# Shaping a nanobody against a DsrE family protein

The target, a DsrE family protein: MANIFMKSSWGSDDPTRAAMVFGHGNALARAGHSIRIFLVGEAAPLAIEAVRASLFPVGWPSLAEQWRECVALGVDILVCDACRQARGVTPESIKDSGARIGTPADFVAGVEWSDKIVAE

The starting nanobody: QWQLVESGGGLVQAGGSLRLSCTASGFTISDYMTAWYRQTAGNEREWVAFILSSDGTGYAKSVKGRFTISRDNAKNTVYLQMNSLKPEDTAVYYCATQMLSRDGTKRLHWGQGTPVTVSS

This is the structural model for those sequences.
């Protein structure tokens, strides 16, 4: 069992890459690891249900489905505060998604908490 | 002193209904995400449904449209209404609440489980 910090910057710009952090996060969570995912840049709008529901990766389950599994498995999803503000993602959308807002201090804390880091 | 107690399990014929209850003591259940899981002998627990502190819900594909999760804050209780039950739904059902441990890691706090048997 390890603490694993994961980072992704992919969103609507690449649906398959956007989904990978969640698919890998789910696999790692099922293996018994503690997972924290930090979403930056174009990944921030994934906190909006309509965006998740519209993204279909090639060869992977839908992004919305993978996100729901992350929530159910206790994967800790953080959304960059500056990135979400710049893109009009509200705190309410983030709370309704099961994620939380992350600051630069939260990013540092995540790195320090981790035994391993995975970046997409 | 923090406890989750499941109740409402039992024997039911296929096509029937059951309502499971998960009652919290020592904490306010609506402050956390609560989920139902199920486990058959020799298999890993699988998630079934969750309800967020924001009242957002999610369902596994195998139960969507048949099961409904809800919360009664006055009774400090989360429910799982299970309709159109199938023999495949036979399992021990557990509720769990996601809480933060001292180091900021999300951990599941589990109930004892309630068995459900669906006869054909």
């Amino acid at each position: 069992m390890a603490n694993i910090f994961m980072k992704s910057s992919w969103g609507s710009d690449d649906p398959t890459r956007a989904a990978m952090v969640f698919g890998h996060g789910n696999a790692l969570a099922r293996a018994g690891h503690s997972i924290r995912i930090f979403l930056v840049g174009e990944a921030a709008p994934l906190a909006i249900e309509a965006v998740r529901a519209s993204l279909f990766p090639v060869g992977w389950p839908s992004l919305a489905e993978q996100w729901r599994e992350c929530v159910a498995l206790g994967v800790d999803i953080l959304v960059c505060d500056a990135c979400r503000q710049a893109r009009g993602v509200t705190p309410e959308s983030i709370k309704d998604s099961g994620a939380r807002i992350g600051t630069p201090a939260d990013f540092v804390a995540g790195v320090e908490w981790s035994d391993k880091i995975v970046a997409e | 002193q923090w406890q989750l107690v499941e109740s409402g399990g039992g024997l039911v014929q296929a096509g029937g209904s059951l309502r499971l209850s998960c009652t919290a003591s020592g904490f306010t259940i609506s402050d956390y995400m609560t989920a139902w899981y199920r486990q058959t002998a020799g298999n890993e627990r699988e998630w079934v449904a969750f309800i967020l502190s924001s009242d957002g819900t999610g369902y596994a594909k195998s139960v969507k449209g048949r099961f409904t999760i809800s919360r009664d804050n006055a009774k400090n209780t989360v429910y799982l209404q299970m309709n159109s039950l199938k023999p495949e739904d036979t399992a021990v059902y557990y509720c769990a609440t996601q809480m933060l441990s001292r180091d900021g890691t999300k951990r599941l706090h589990w109930g004892q489980g309630t068995p459900v048997t669906v006869s054909s």

The site centres on the target's helix from E65 to L73 and the following G74, V75 and D76. Target K95 to G98 form a second patch, and target R36 and W113 a third. The binder meets the helix with M33, Y37, W47, F50, K61 and Q98, the second patch with CDR2 and the third with CDR3. Numbering is sequential along each chain and follows no antibody scheme.

Nothing here is measured: the structures are predicted, and each replacement's effect is inferred from how the modelled interface scores. Each step alters the incumbent, the best binder so far.

## 1. What does G56K do in CDR2?

It comes out ahead in the prediction and is kept. Glycine has no steady contact, whereas lysine rests against target D96, where a positive side chain plausibly suits the acidic surface. Binder K106 also gains contact with target G74.

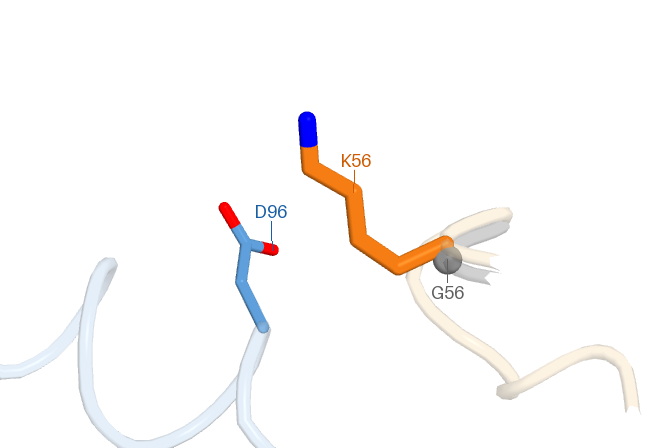
G56K beside target D96, with the old side chain in gray, the new in orange and the target in blue. Each close-up shows one of several predicted models, with close polar atoms joined by dashes; a bond that most other predictions lack is treated as absent in the text.

## 2. How does D103A fare in CDR3?

It is inferior by the score and is dropped. Both side chains only graze target R36 and W113, so local contacts do not explain the result. Elsewhere, binder Q98 loses its hydrogen bond to the target's V71 backbone.

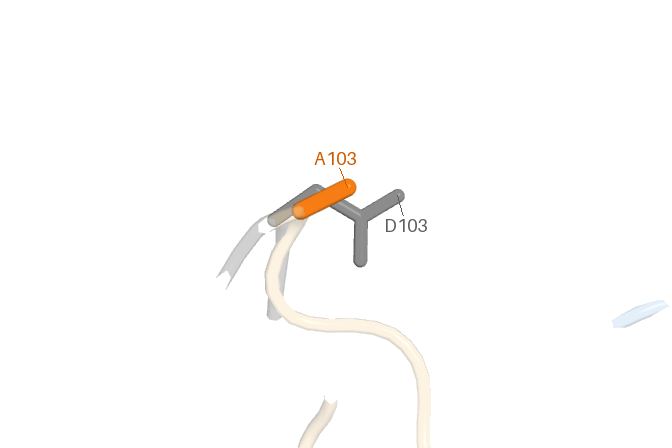
D103A, with no target residue near enough to draw.

## 3. What follows from K106H?

The variant falls far behind in the prediction. Lysine lies against target G74 and D76, while histidine contacts only D76, adding a hydrogen bond. Shorter and mostly neutral, it may suit that acid less well. Binder Q98 also shifts its backbone bond from target V71 to G74.

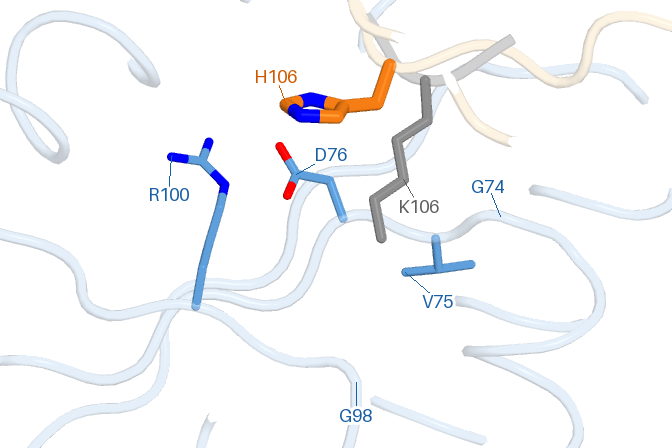
K106H with target G74, V75, D76, G98 and R100.

## 4. What happens with K56M and G104V?

The pair is far inferior by the score, and no reliable binding pose emerges. In the incumbent, K56 touches target D96 and the G104 backbone bonds to target R36. Losing the charge or restricting the loop could each be responsible.

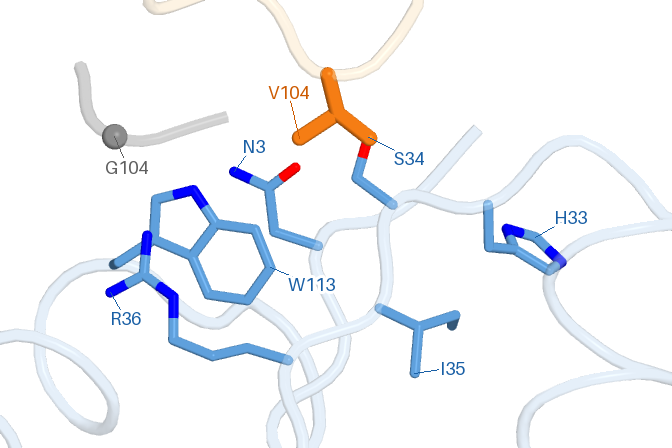
G104V laid onto the incumbent's pose, near target N3, S34, R36 and W113.

## 5. How do F50V and T105W compare with the incumbent?

They land far behind, and the prediction cannot place the binder with confidence. Valine removes the ring covering target R68, V71 and A72, while bulky tryptophan replaces the threonine bonded to target W113. Their effects cannot be separated.

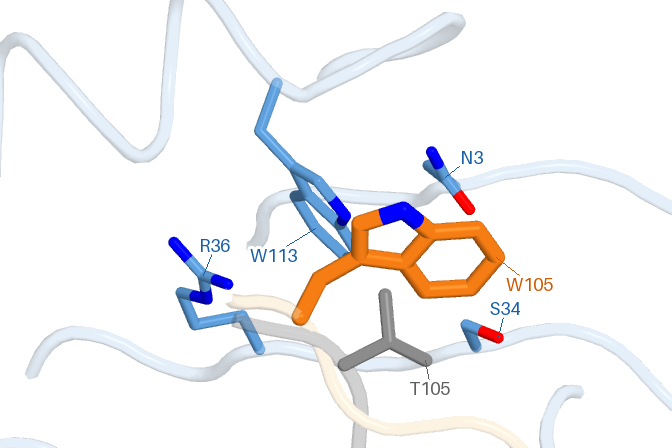
T105W with target N3, S34, R36 and W113.

## 6. What about S101D with R102S?

This variant is superior by the score and becomes the incumbent. Neither CDR3 position touches the target steadily, before or after, so contacts offer no explanation. The loop's more negative charge or its shape may matter.

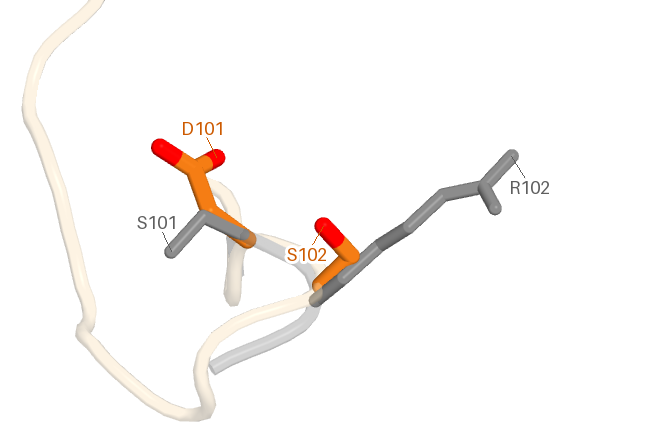
S101D and R102S, with no target residue close enough to show.

## 7. What is the effect of L52N with Q98L?

The prediction puts it far behind, with an uncertain pose. Binder L52 lies against target G98 in the incumbent, and Q98 by now bonds to the backbone of target V71 and A72. Asparagine makes the first position polar, and leucine's side chain cannot supply the second's hydrogen bonds.

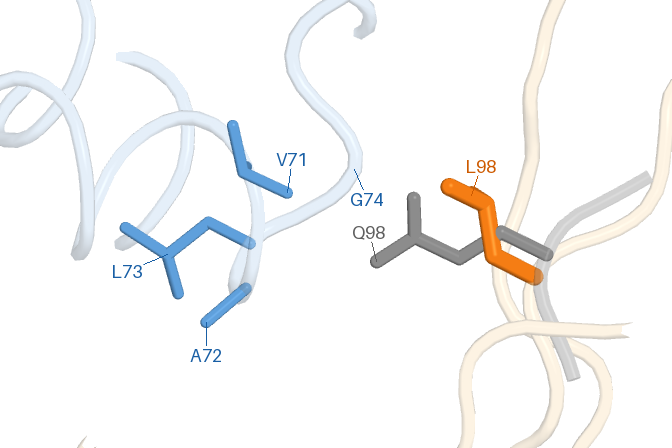
Q98L with target V71, A72, L73 and G74.

## 8. Where do S54G and G104L rank?

They are far inferior by the score. Serine touches target K95 and bonds to D96, but glycine hardly reaches either. L104 retains the backbone bond to target R36, yet binder Q98 trades its bonds to target V71 and A72 for one to G74, which binder K106 no longer touches. Either replacement could be the cause.

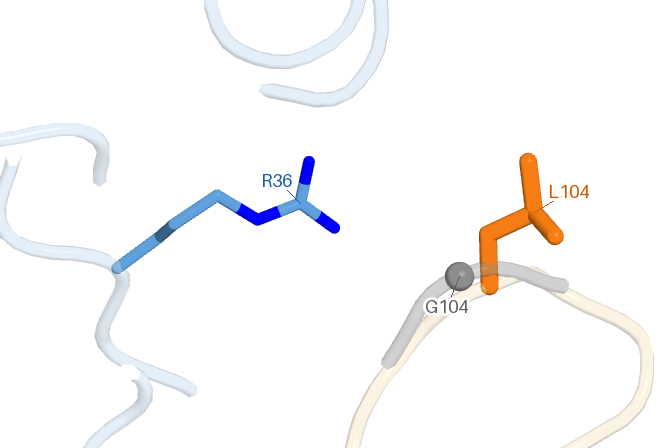
G104L beside target R36.

## 9. What do S54W and Y59W bring?

Together they come out far behind in the prediction. W54 stays against target K95 and bonds to its backbone, but the bond to target D96 goes, as does binder L52's contact with target G98. Position 59 skims target R68 either way. The added bulk may displace CDR2.

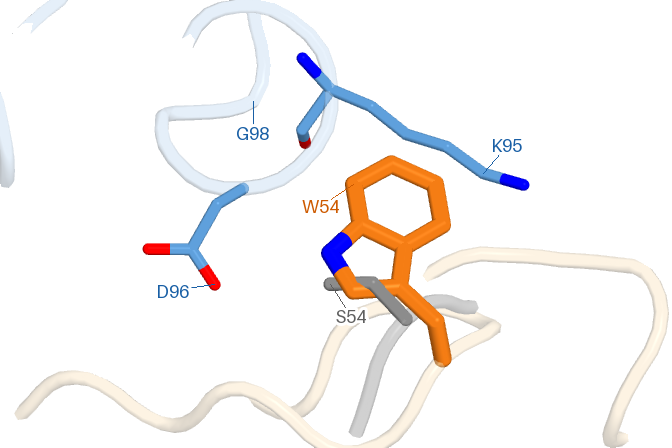
S54W with target K95, D96 and G98.

## 10. Does D55G change anything?

The score is about level, so the incumbent keeps D55. Neither residue at this CDR2 position holds a steady contact, which fits the outcome.

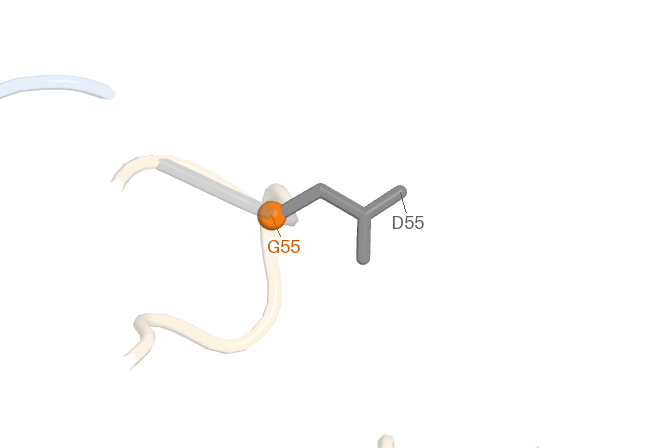
D55G, with no target residue within drawing range.

## 11. How does F50V combine with Q98L?

The combination is far inferior by the score and yields no dependable pose. It removes both an aromatic contact and the side-chain hydrogen bonds that position 98 makes with the target helix. Neither replacement has been tried alone, so their shares remain unknown.

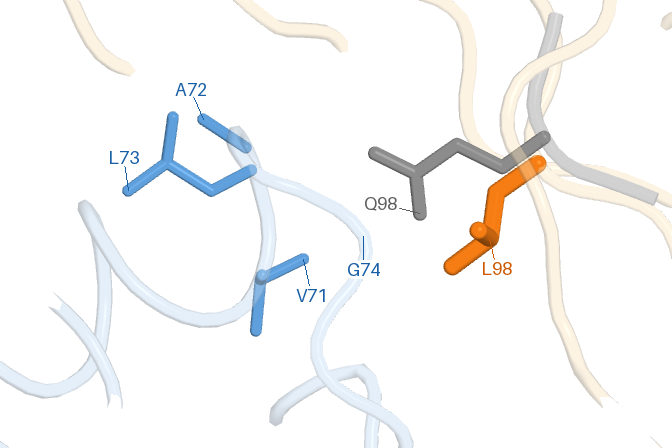
Q98L near target V71 through G74.

## 12. What comes of G58Y with Q98R?

It finishes far behind in the prediction. Where glycine only brushes target R68, Y58 leans on it and bonds to the target's D96 backbone. R98 touches target G74 and bonds to the backbone of V75 and G98 instead of V71 and A72.

Binder W47, L52 and K56 gain contacts with target E69, D96 and E49 respectively, while binder K106 leaves target G74. The new contacts apparently do not make up for the original arrangement.

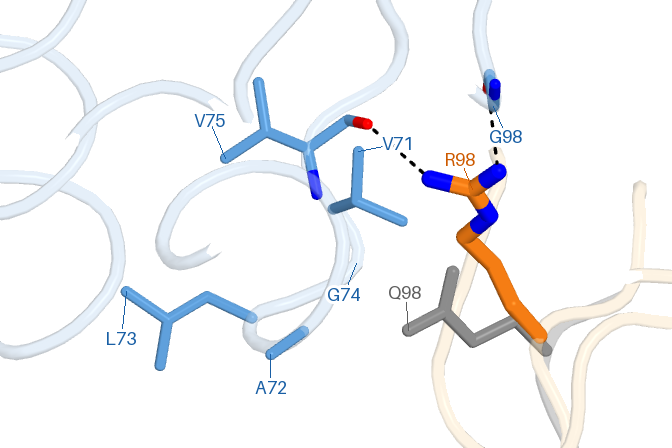
Q98R with target V71 through V75 and G98.

## 13. How do L52R and K56Y perform?

By the score they are far inferior, and the binder's placement is unresolved. A long, charged arginine may fit poorly where leucine meets target G98, and tyrosine removes the positive charge beside target D96.

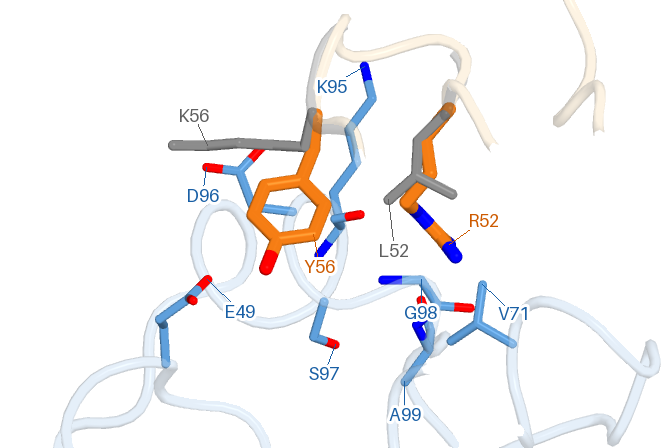
L52R and K56Y laid onto the incumbent's pose, near target E49, V71 and K95 through A99.

## 14. What results from L100D with G104P?

This pair trails far behind in the prediction. Leucine scarcely touches target D76 and R100, whereas aspartate puts a like charge near D76, probably repelling it. Proline exchanges the backbone bond to target R36 for a bond and packing with target W113. Binder S54 loses its bond to target D96, and binder Q98 shifts from target V71 and A72 to G74.

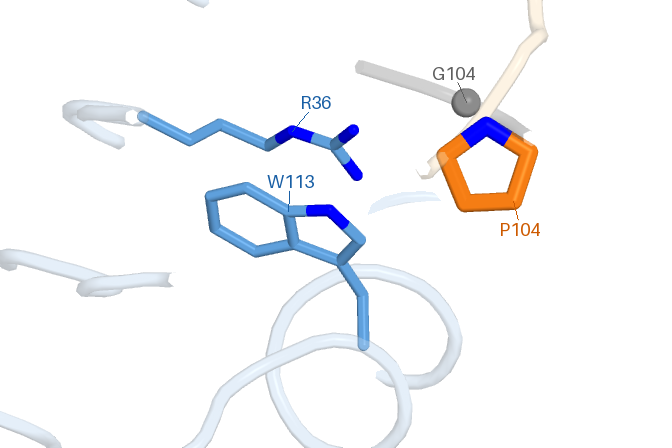
G104P with target R36 and W113.

## 15. What does L52H do alone?

It is far inferior by the score, with no trustworthy pose. This single replacement suggests that a polar ring is a poor substitute for leucine against target G98.

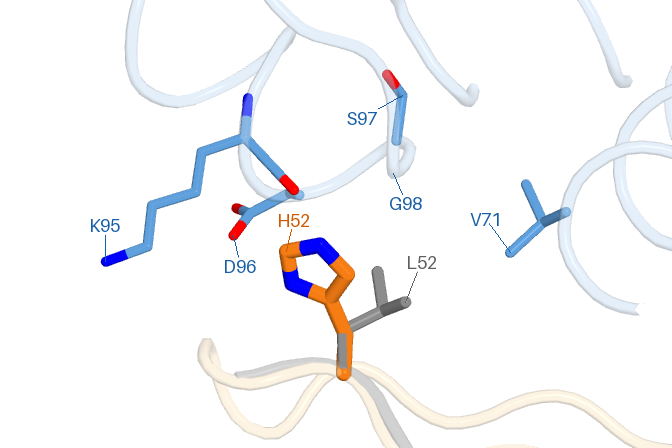
L52H laid onto the incumbent's pose, near target V71 and K95 through G98.

## 16. And what about L52F?

It too comes out far behind in the prediction. Phenylalanine reaches target V71, D96 and S97 as well as G98, and binder K56 and D103 gain polar contacts. However, binder M33, W47 and S54 lose packing against target V71, E69 and K95 respectively. Size and shape therefore seem to matter here alongside hydrophobicity.

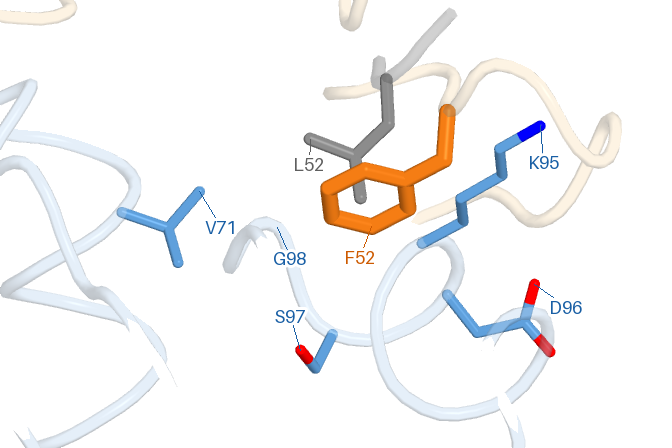
L52F with target V71 and K95 through G98.

## 17. How does L108H fare in CDR3?

It comes out ahead in the prediction and is carried forward. Leucine only grazes target A72, L73 and G74, while histidine bonds to the A72 backbone and settles against L73. A ring that can donate a hydrogen bond plausibly suits the exposed carbonyls at a helix end. Binder S54 also gains packing with target D96.

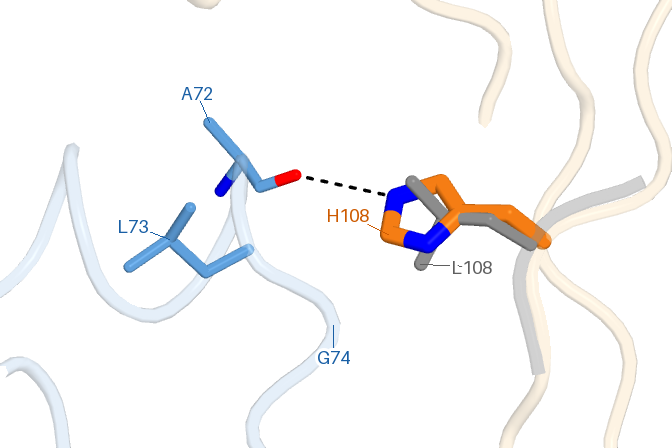
L108H with target A72, L73 and G74.

## 18. What do S54R and Y59F do?

They are inferior by the score and are not kept. Arginine still touches target K95 and replaces serine's packing and hydrogen bond at target D96 with a salt bridge. Position 59 remains marginal to target R68. Serine may simply fit better, though the lost tyrosine hydroxyl could also matter.

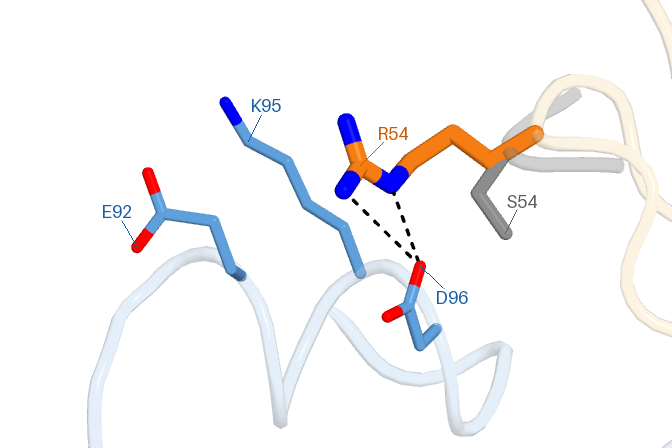
S54R with target E92, K95 and D96.

## Which design ranks highest?

The design carrying G56K, S101D, R102S and L108H comes out far ahead of the start, with a confidently predicted interface.

Its sequence: QWQLVESGGGLVQAGGSLRLSCTASGFTISDYMTAWYRQTAGNEREWVAFILSSDKTGYAKSVKGRFTISRDNAKNTVYLQMNSLKPEDTAVYYCATQMLDSDGTKRHHWGQGTPVTVSS

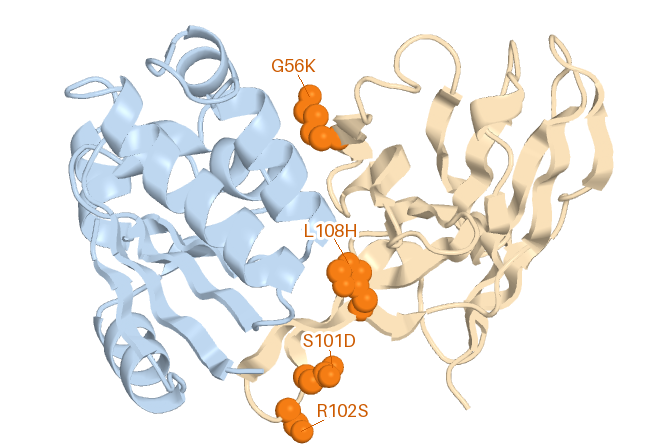
The final complex, with the target in pale blue, the binder in pale orange and the side chains that differ from the start as orange spheres.

## What does this target want from a binder?

Along the target helix, the predictions favor hydrophobic cover from binder M33, W47 and F50, with binder K61 pairing with target E65. At the helix end they favor hydrogen-bond donors: binder Y37, Q98 and H108 all reach the target's A72 backbone, and Q98 also reaches that of V71.

In CDR2, the preferred arrangement is leucine at 52 against target G98, with a small polar serine at 54 and lysine at 56 beside target D96. In CDR3, it is glycine at 104 by target R36, threonine at 105 bonding to target W113 and lysine at 106 against target D76. Binder D103 and the D101 and S102 pair are also favored, without clear contacts to explain why.

The predictions argue against rings at binder position 52 and histidine at 106. Less directly, through paired replacements, they discourage shrinking F50, replacing Q98 or G104, enlarging S54 and placing an acid near target D76. Extra contacts alone do not ensure better predicted binding.